The starting design was a 64-residue minibinder with three helices, the last rich in hydrophobic side chains. It had no reliably predicted way of sitting on its target, a bacterial hemerythrin.

Target sequence: MALIEWGTDLSVEVPAFDEQHKKLIDLLNQLHDAMLQRRGREVMGPLLDELLSYTNYHFAAEERAFDRFQYPECAKHMEEHRKLLATAQELKAKHDAGSLAITVEVMDFLKKWVAEHIRKCDKLYTAFFADKAVEG

Starting design: SRSDEIVRFFKELGREQFKDNPSMYRLFVSTVERTARELAGIDDDDELFLFYFILFLIFILLSQ

Predicted complex (target, then binder):
């Protein structure tokens, strides 16, 4: 059974972003299946790489929409995206290298950073795009 | 447990993020809880990191 199944309740009514979300869901389901099977780093690493790469692509598509429609907080939101991706890439690299001592510290950092990103950035973005025709 | 703490953290994030979208909140919480049940018994740091990372990506995806 898939971890997440696509349905119309997941639509953001932007067709390009809906297609990107479907791809992300597919990658998440593959990663979840590999985790359930307790696959080693040689299977998990490439899946994590693919998921992080596609997330970066998706953030870039959002940033183009921010720029096209002159979203007032565009630069700040883009910087948060870059910091989040850079941190996740570092964490994945350290995980692949077997540096287990930083896992708990890393989780605490991500918890704090994600909470601040959402509270400060996503509320502004949701209201701004509510009446815009966003395309990929 | 550390996995229970991670679940509580993401439920609190979802409560705030999806406060105006109850059906999305229910989907998010059910997905988090199912993932936690399917991975019950996690005590390895690598598995906890992957569990946290998967929940984070689900949260980001559903927040778009």
């Amino acid at each position: 059974m898939a971890l997440i199944e696509w349905g119309t309740d997941l639509s953001v009514e932007v067709p390009a972003f809906d297609e990107q979300h479907k791809k992300l869901i597919d990658l998440l389901n593959q990663l979840h299946d590999a985790m359930l099977q307790r696959r080693g780093r040689e299977v998990m690493g490439p899946l994590l790489d693919e998921l992080l790469s596609y997330t970066n692509y998706h953030f870039a598509a959002e940033e183009r929409a921010f720029d096209r429609f002159q979203y007032p907080e565009c630069a700040k939101h883009m910087e948060e995206h870059r910091k989040l991706l850079a941190t996740a890439q570092e964490l994945k690299a350290k995980h692949d290298a077997g540096s287990l001592a930083i896992t708990v510290e890393v989780m605490d950092f991500l918890k704090k950073w994600v909470a601040e990103h959402i509270r400060k950035c996503d509320k502004l973005y949701t209201a701004f795009f509510a009446d815009k025709a966003v395309e990929g | 447990s550390r996995s229970d703490e991670i679940v509580r953290f993401f439920k609190e994030l979802g409560r705030e993020q999806f406060k105006d979208n109850p059906s999305m909140y229910r989907l998010f919480v059910s997905t988090v809880e199912r993932t936690a049940r399917e991975l019950a018994g996690i005590d390895d740091d690598d598995e906890l990191f992957l569990f946290y990372f998967i929940l984070f990506l689900i949260f980001i995806l559903l927040s778009q």

All structures and changes in binding described here came from computation, not measurement. Each mutant was made from, and compared with, the best design so far, called the reference.

## Mutant 1: L57F

The binder's Leu57, in helix 3, had no contacts that could be assigned without a settled pose. With phenylalanine there, the design ranked far higher and became the reference. Phe57 packed against the target's Leu28, Leu48, Leu51, Leu52 and Thr55. Its broad ring probably filled this hydrophobic patch better than leucine had.

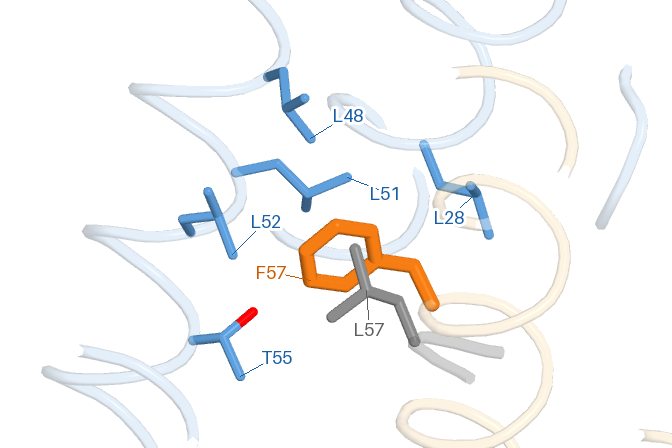
L57F beside target Leu28, Leu48, Leu51, Leu52 and Thr55, with the old side chain gray, the new one orange and target residues blue. The close-ups each come from a single predicted structure, whose polar contacts are dashed; the text counts only contacts that most of the models share.

## Mutant 2: E33D

Glu33, in the binder's helix 2, had no lasting contact with the target. Shortening it left the ranking about level, and the reference stood. Asp33 also stayed clear of the target, which probably explains the indifference.

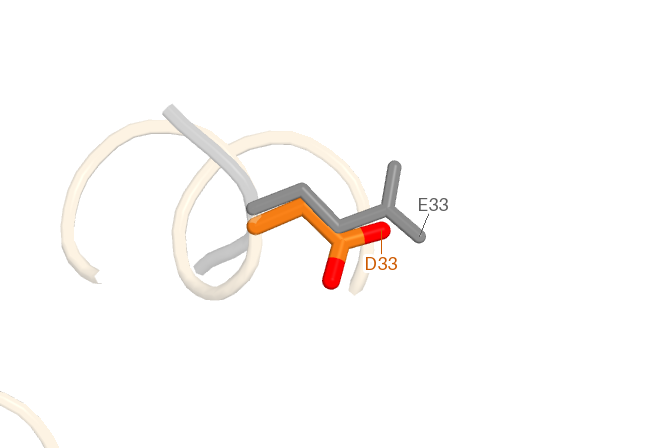
E33D, with no target residue near enough to draw.

## Mutant 3: R34K/E47D

In helix 2, the binder's Arg34 hydrogen-bonded to the backbone of target Met1 and Ala2 and lay against Leu3. Glu47, in helix 3, formed a salt bridge with target Arg38. The mutant came out far behind in the prediction. Asp47 kept the bridge, but Lys34 only grazed the target. Both charges were preserved, so the loss may reflect arginine's longer reach and richer hydrogen bonding, although neither mutation was tested alone.

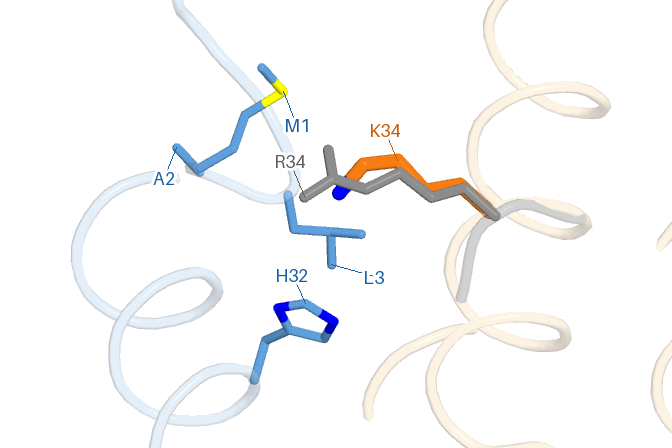
R34K near target Met1, Ala2, Leu3 and His32.

## Mutant 4: L27Y/F57M

The binder's Leu27, in helix 2, brushed target Leu10, while Phe57 occupied its leucine-rich patch. This pair ranked far lower. Tyr27 packed on target Ile4 and Leu10, but Met57 retained only Leu28 and Leu51, and the binder's Arg34 traded its bonds to target Met1 and Ala2 for one to Leu3. Either the thinner packing or the disturbance near the target's N terminus could have been responsible.

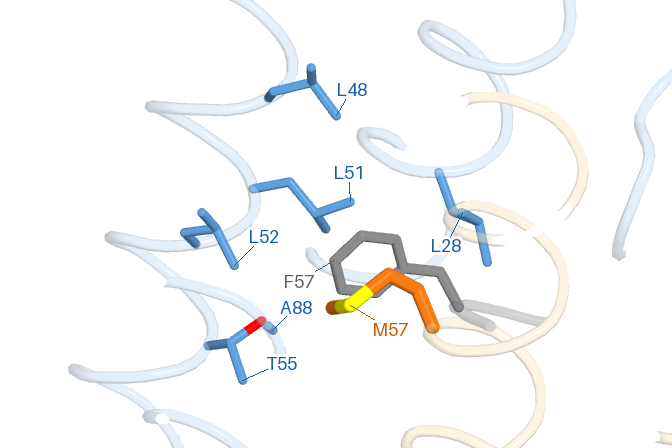
F57M among target Leu28, Leu48, Leu51, Leu52, Thr55 and Ala88.

## Mutant 5: F56Q/I60S

In the binder's helix 3, Phe56 had no persistent partner, while Ile60 rested on target Phe59 and Trp113. The polar replacements ranked far lower, and no dependable pose remained. A small hydroxyl side chain is probably a poor substitute for isoleucine against aromatic rings, though Gln56 may have contributed.

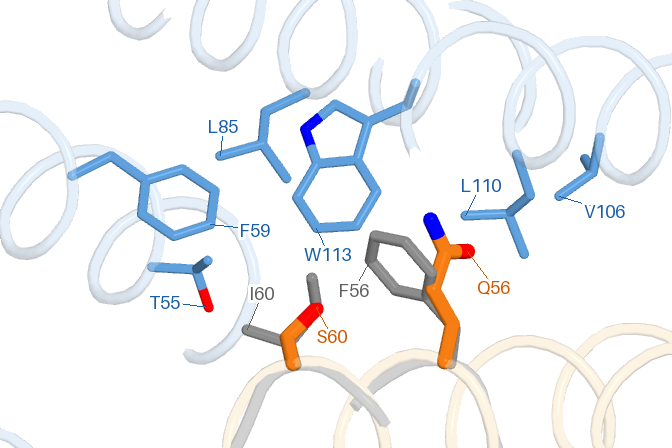
I60S and F56Q laid onto the reference pose, near target Thr55, Phe59, Leu85, Val106, Leu110 and Trp113.

## Mutant 6: D46E/F57N

Early in the binder's helix 3, Asp46 made a salt bridge with target Arg41 and a hydrogen bond to His95. Phe57 still lay among the leucines. The mutant came out ahead in the prediction and became the reference. In a shifted pose, Glu46 kept both bonds and added packing on target Arg41 and Leu100, while Asn57 touched Leu84. The binder's Leu13, Leu27 and Thr35 also gained contacts. The new seating may have compensated for the lost ring, but neither mutation can be credited alone.

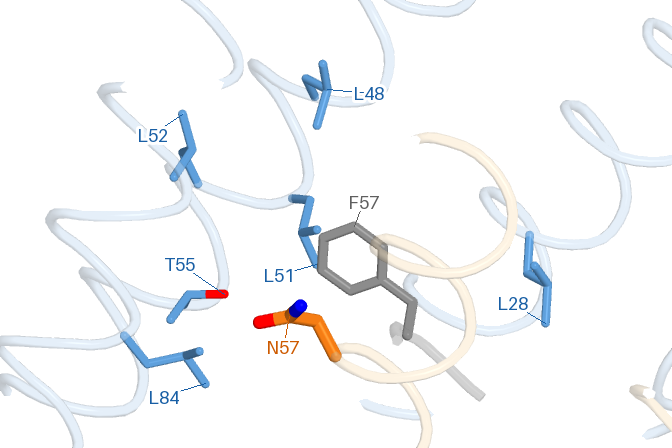
F57N with target Leu28, Leu48, Leu51, Leu52, Thr55 and Leu84.

## Mutant 7: T35A/L55Q

The binder's Thr35, in helix 2, packed on target Leu3, and Leu55, in helix 3, on target Leu28. The prediction hardly changed, and neither mutation was kept. Ala35 only skimmed target Leu3 and His32, while Gln55 still reached Leu28. New packing by the binder's Arg34 and Leu39 may have offset losses elsewhere.

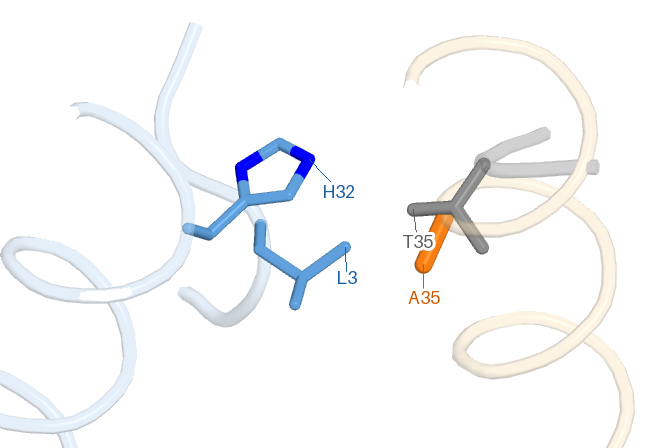
T35A beside target Leu3 and His32.

## Mutant 8: L13W/E38A

Leu13, in the binder's helix 1, lay against target Leu110, Lys111 and Val114. Glu38, in helix 2, hydrogen-bonded to target His32. The mutant fell far behind in the prediction and had no settled pose. Tryptophan may have been too bulky for its site, and alanine could not supply the side-chain hydrogen bond.

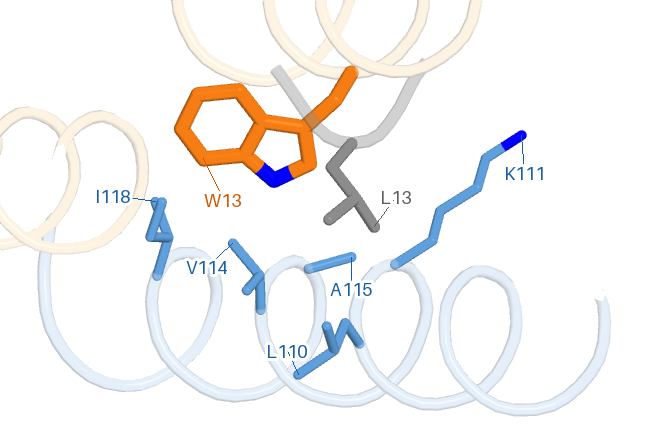
L13W near target Leu110, Lys111, Val114, Ala115 and Ile118.

## Mutant 9: T35Q/I42S

The binder's Thr35 touched target Leu3, and Ile42, in the loop before helix 3, packed on target Met35 and Arg38. The mutant ranked about equal to the reference, which stayed. Gln35 hydrogen-bonded to target His32, whereas Ser42 lost contact. The new bond and extra packing by the binder's Leu39 and Phe51 perhaps balanced the losses.

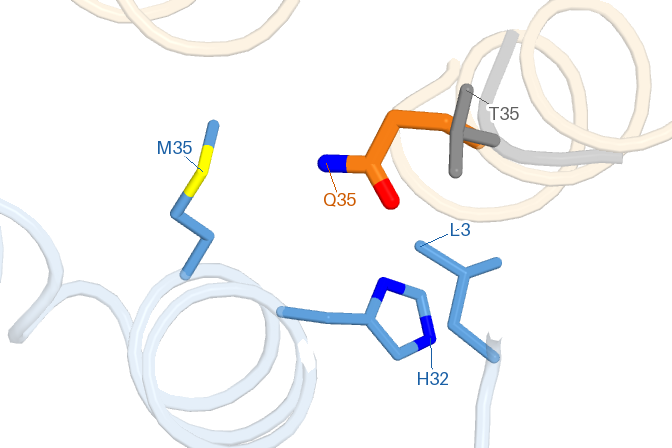
T35Q with target Leu3, His32 and Met35.

## Mutant 10: A40E/N57F

Ala40, in the same binder loop, had no steady partner, and Asn57 touched target Leu84. This mutant ranked higher, and both mutations were carried forward. Glu40 hydrogen-bonded through its backbone to target Arg38. Phe57 packed on target Leu51, Thr55, Leu84 and Ala88, partly different neighbours from before. The ring plausibly suited this largely nonpolar site better than an amide, though its share of the gain was not isolated.

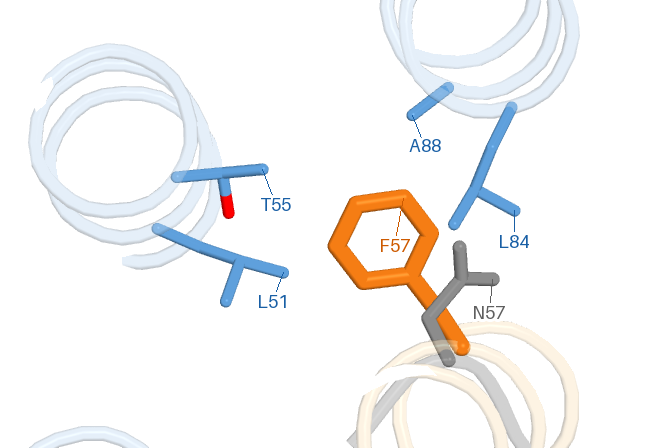
N57F against target Leu51, Thr55, Leu84 and Ala88.

## Mutant 11: Q17R

Gln17, in the binder's helix 1, lightly touched target Val114 and His117. Arginine there ranked far lower. It packed on target Trp113, but the pose shifted, and binder Arg2, Leu13 and Thr31 lost contacts with target Ile102, Lys111 and Ile4, respectively. Accommodating the longer, charged side chain apparently cost more than its new contact returned.

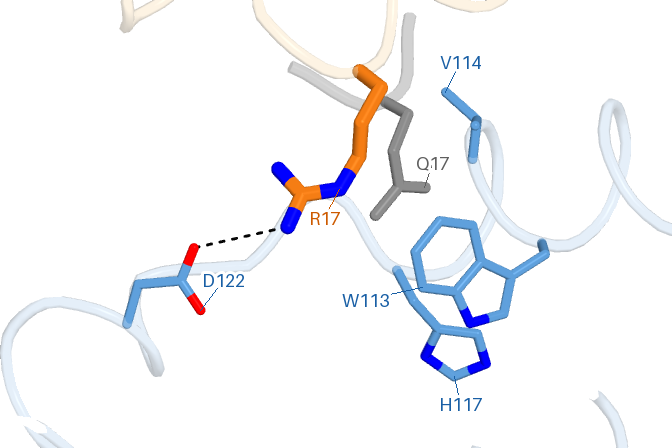
Q17R near target Trp113, Val114, His117 and Asp122.

## Mutant 12: T31Y/T35F

In the binder's helix 2, Thr31 packed on target Leu3 and Ile4, and Thr35 on Leu3. The aromatic pair came out behind in the prediction. Both rings kept those partners, and Phe35 added target His32 and Met35. However, the pose moved, and the binder's Asp44 lost its salt bridge to target Arg41. The added bulk may have displaced the binder.

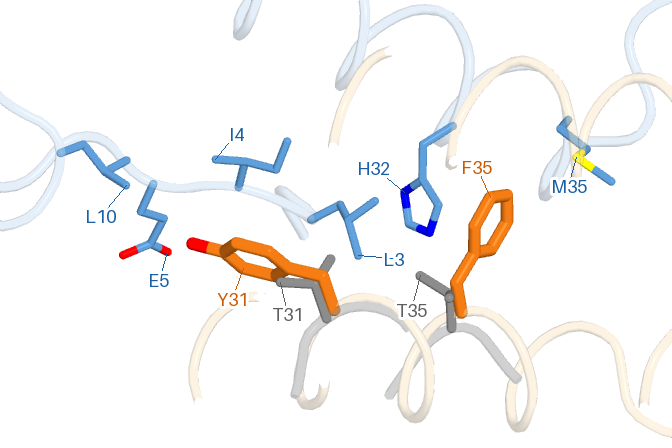
T31Y and T35F with target Leu3, Ile4, Glu5, Leu10, His32 and Met35.

## Mutant 13: D45P/E46D

At the start of the binder's helix 3, Asp45 grazed target Ile102, while Glu46 bonded to target Arg41 and His95 and packed on Leu100. The mutant ranked higher and took over as the reference. Pro45 made no lasting contact. Asp46 lay against target Leu100, Ala101 and Ile102, hydrogen-bonding to the Ile102 backbone, and the binder's Glu47 now bridged to Arg41. Proline often suits a helix's first turn and may have helped this arrangement. Since position 46 had changed in both directions in improved pairs, neither acid was shown to be superior.

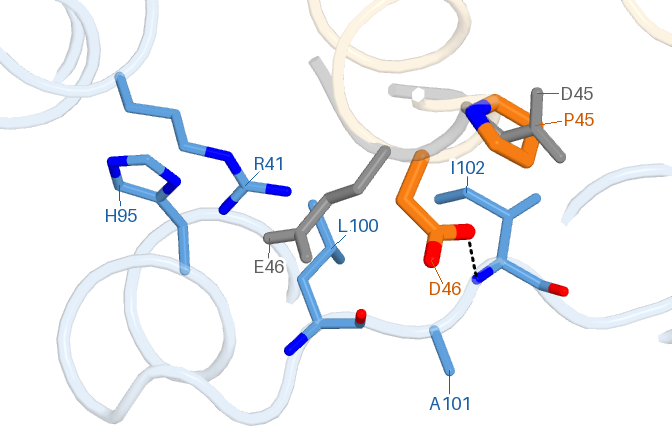
D45P and E46D near target Arg41, His95, Leu100, Ala101 and Ile102.

## Mutant 14: K19N/F49Y

Lys19, in the binder's first loop, sat near the like charge of target Arg119. Phe49, in helix 3, packed on target Ile102, Val106, Met107 and Leu110. The mutant ranked lower. Asn19 removed the charge conflict, but Tyr49 lost target Leu110, and the binder's Asp46 stopped packing on Ile102. A hydroxyl in this hydrophobic site probably outweighed any electrostatic relief.

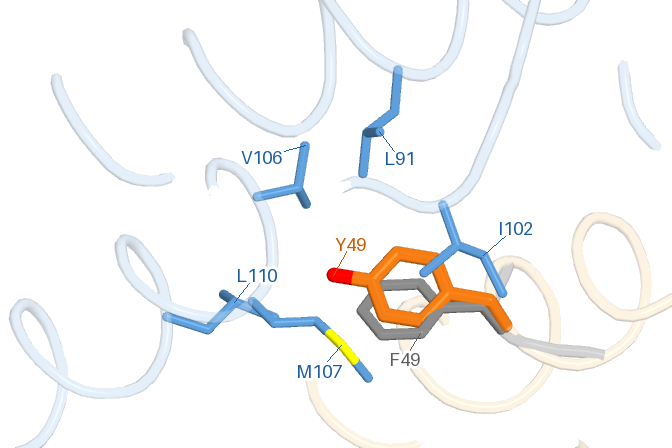
F49Y among target Leu91, Ile102, Val106, Met107 and Leu110.

## Mutant 15: L39W/L62W

The binder's Leu39, in helix 2, rested on target Met35, and Leu62, in helix 3, on target His21, Leu24 and Ile25. Two tryptophans put the design far behind in the prediction, without a reliable pose. One or both sites probably lacked room for an indole ring.

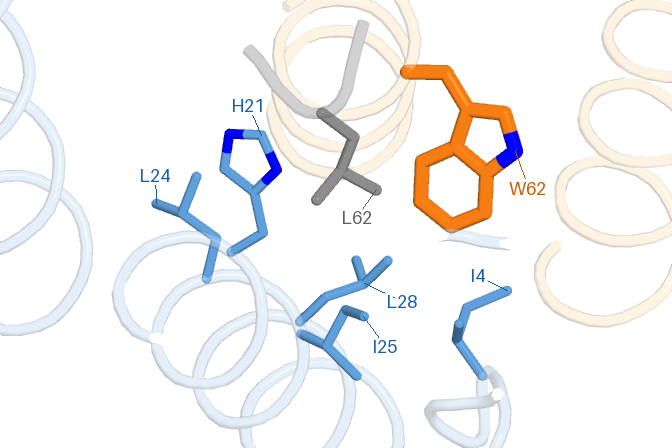
L62W laid onto the reference pose, near target Ile4, His21, Leu24, Ile25 and Leu28.

## Mutant 16: F9L/L55F

Phe9, in the binder's helix 1, covered target Met107, Leu110 and Lys111, while Leu55 touched target Leu28. Exchanging the two residue types ranked lower. Leu9 no longer reached target Leu110, and Phe55 found no partner beyond Leu28. The swap seems to have removed useful bulk and added it where it gained nothing.

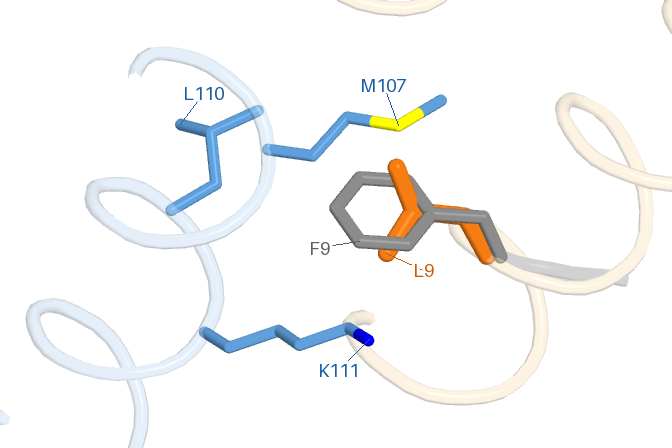
F9L beside target Met107, Leu110 and Lys111.

## Mutant 17: T35Q/G41D

The binder's Thr35 packed on target Leu3, and Gly41, in the loop, just reached target Arg38. The result ranked far lower. Asp41 formed a salt bridge with Arg38, but the binder's Asp44 lost its bridge to target Arg41, and Gln35 scarcely touched the target. Because T35Q had been tolerated in another pairing, suspicion fell on G41D. The loop may need glycine's backbone freedom.

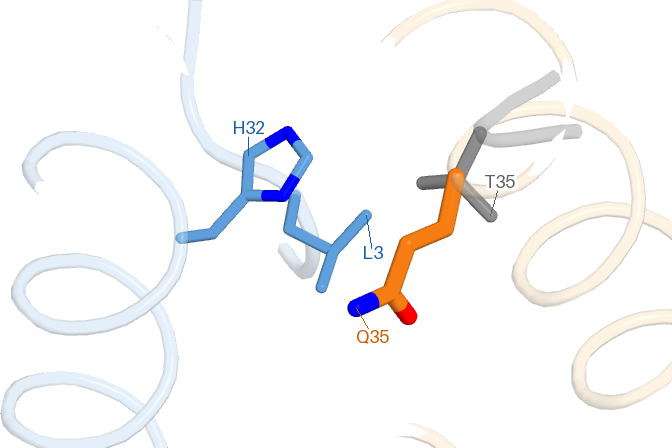
T35Q next to target Leu3 and His32.

## Mutant 18: L50V/L61H

In the binder's helix 3, Leu50 contacted target Met44, Leu48, Leu91, His95 and Leu100. Leu61 packed on target Leu24 and Tyr54 and hydrogen-bonded through its backbone to His21. The mutant came out far behind in the prediction. Val50 fell short of target Leu91 and His95, while His61 exchanged Tyr54 for His58 and Phe59. An underfilled pocket and a polar ring in a hydrophobic position could both have hurt.

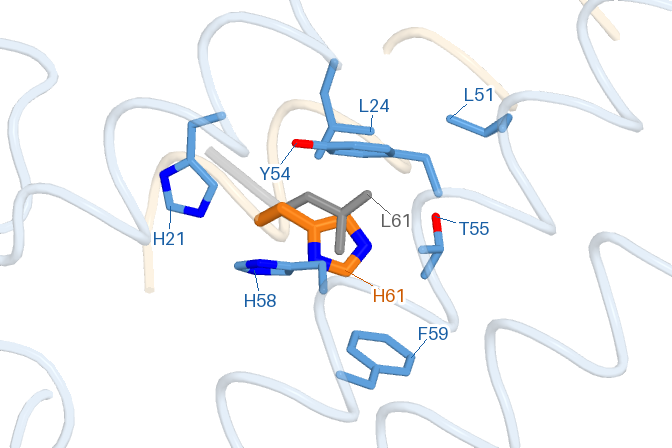
L61H among target His21, Leu24, Leu51, Tyr54, Thr55, His58 and Phe59.

## Mutant 19: F56Y/I58L

The binder's Phe56 now packed on target Val114, and Ile58, also in helix 3, on target Leu24, Leu28 and Leu51. This conservative pair ranked lower. Tyr56 only brushed target Trp113 and Val114, and Leu58 traded Leu51 for Ile25. Helix 2 also lost packing on target Ile4, suggesting that small changes in shape could unsettle distant contacts.

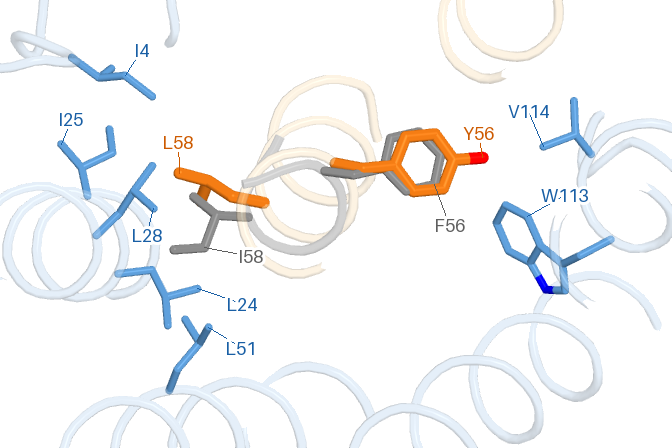
I58L and F56Y with target Ile4, Leu24, Ile25, Leu28, Leu51, Trp113 and Val114.

## The final design and the target's preferences

Mutant 13 was the best overall. It differed from the start by A40E/D45P/L57F, ranked far higher and had a confidently predicted interface.

Final design: SRSDEIVRFFKELGREQFKDNPSMYRLFVSTVERTARELEGIDDPDELFLFYFILFFIFILLSQ

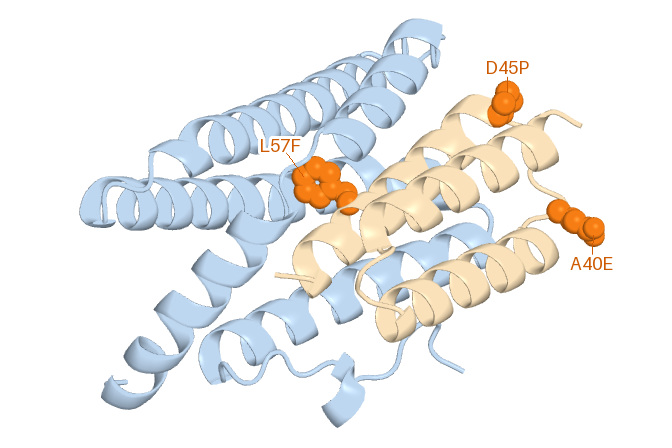
The final complex, with the target pale blue, the binder pale orange and side chains differing from the start as orange spheres.

The predictions favored a closely fitted hydrophobic helix 3. Binder Phe49, Leu50, Phe53, Ile54, Phe57, Ile58, Leu61 and Leu62 met a largely nonpolar surface that included target Leu24, Leu28, Leu48, Leu51, Leu84, Leu91 and Leu110, while binder Ile60 lay on Trp113. Phenylalanine at 57 gave the only gain traceable to a single mutation, although asparagine served in a shifted pose. Helix 1 added hydrophobic packing through Phe9 and Leu13, around target Leu110.

Around this core, the favored design placed polar groups precisely: binder Arg34 at the target's N-terminal backbone, Glu38 at His32, Asp46 at the Ile102 backbone, Asp44 and Glu47 at Arg41, and Asp20 at Arg119. Binder positions 33, 35, 42 and 55 tolerated some change.

The predictions disfavored arginine at 17 and, with the caution that these came in pairs, added bulk at 13, 31/35 and 39/62, smaller side chains at 9 and 50, polar groups at 49, 56, 60 and 61, and loss of Arg34 or Gly41. A new contact tended to be favored only when the rest of the interface stayed well seated.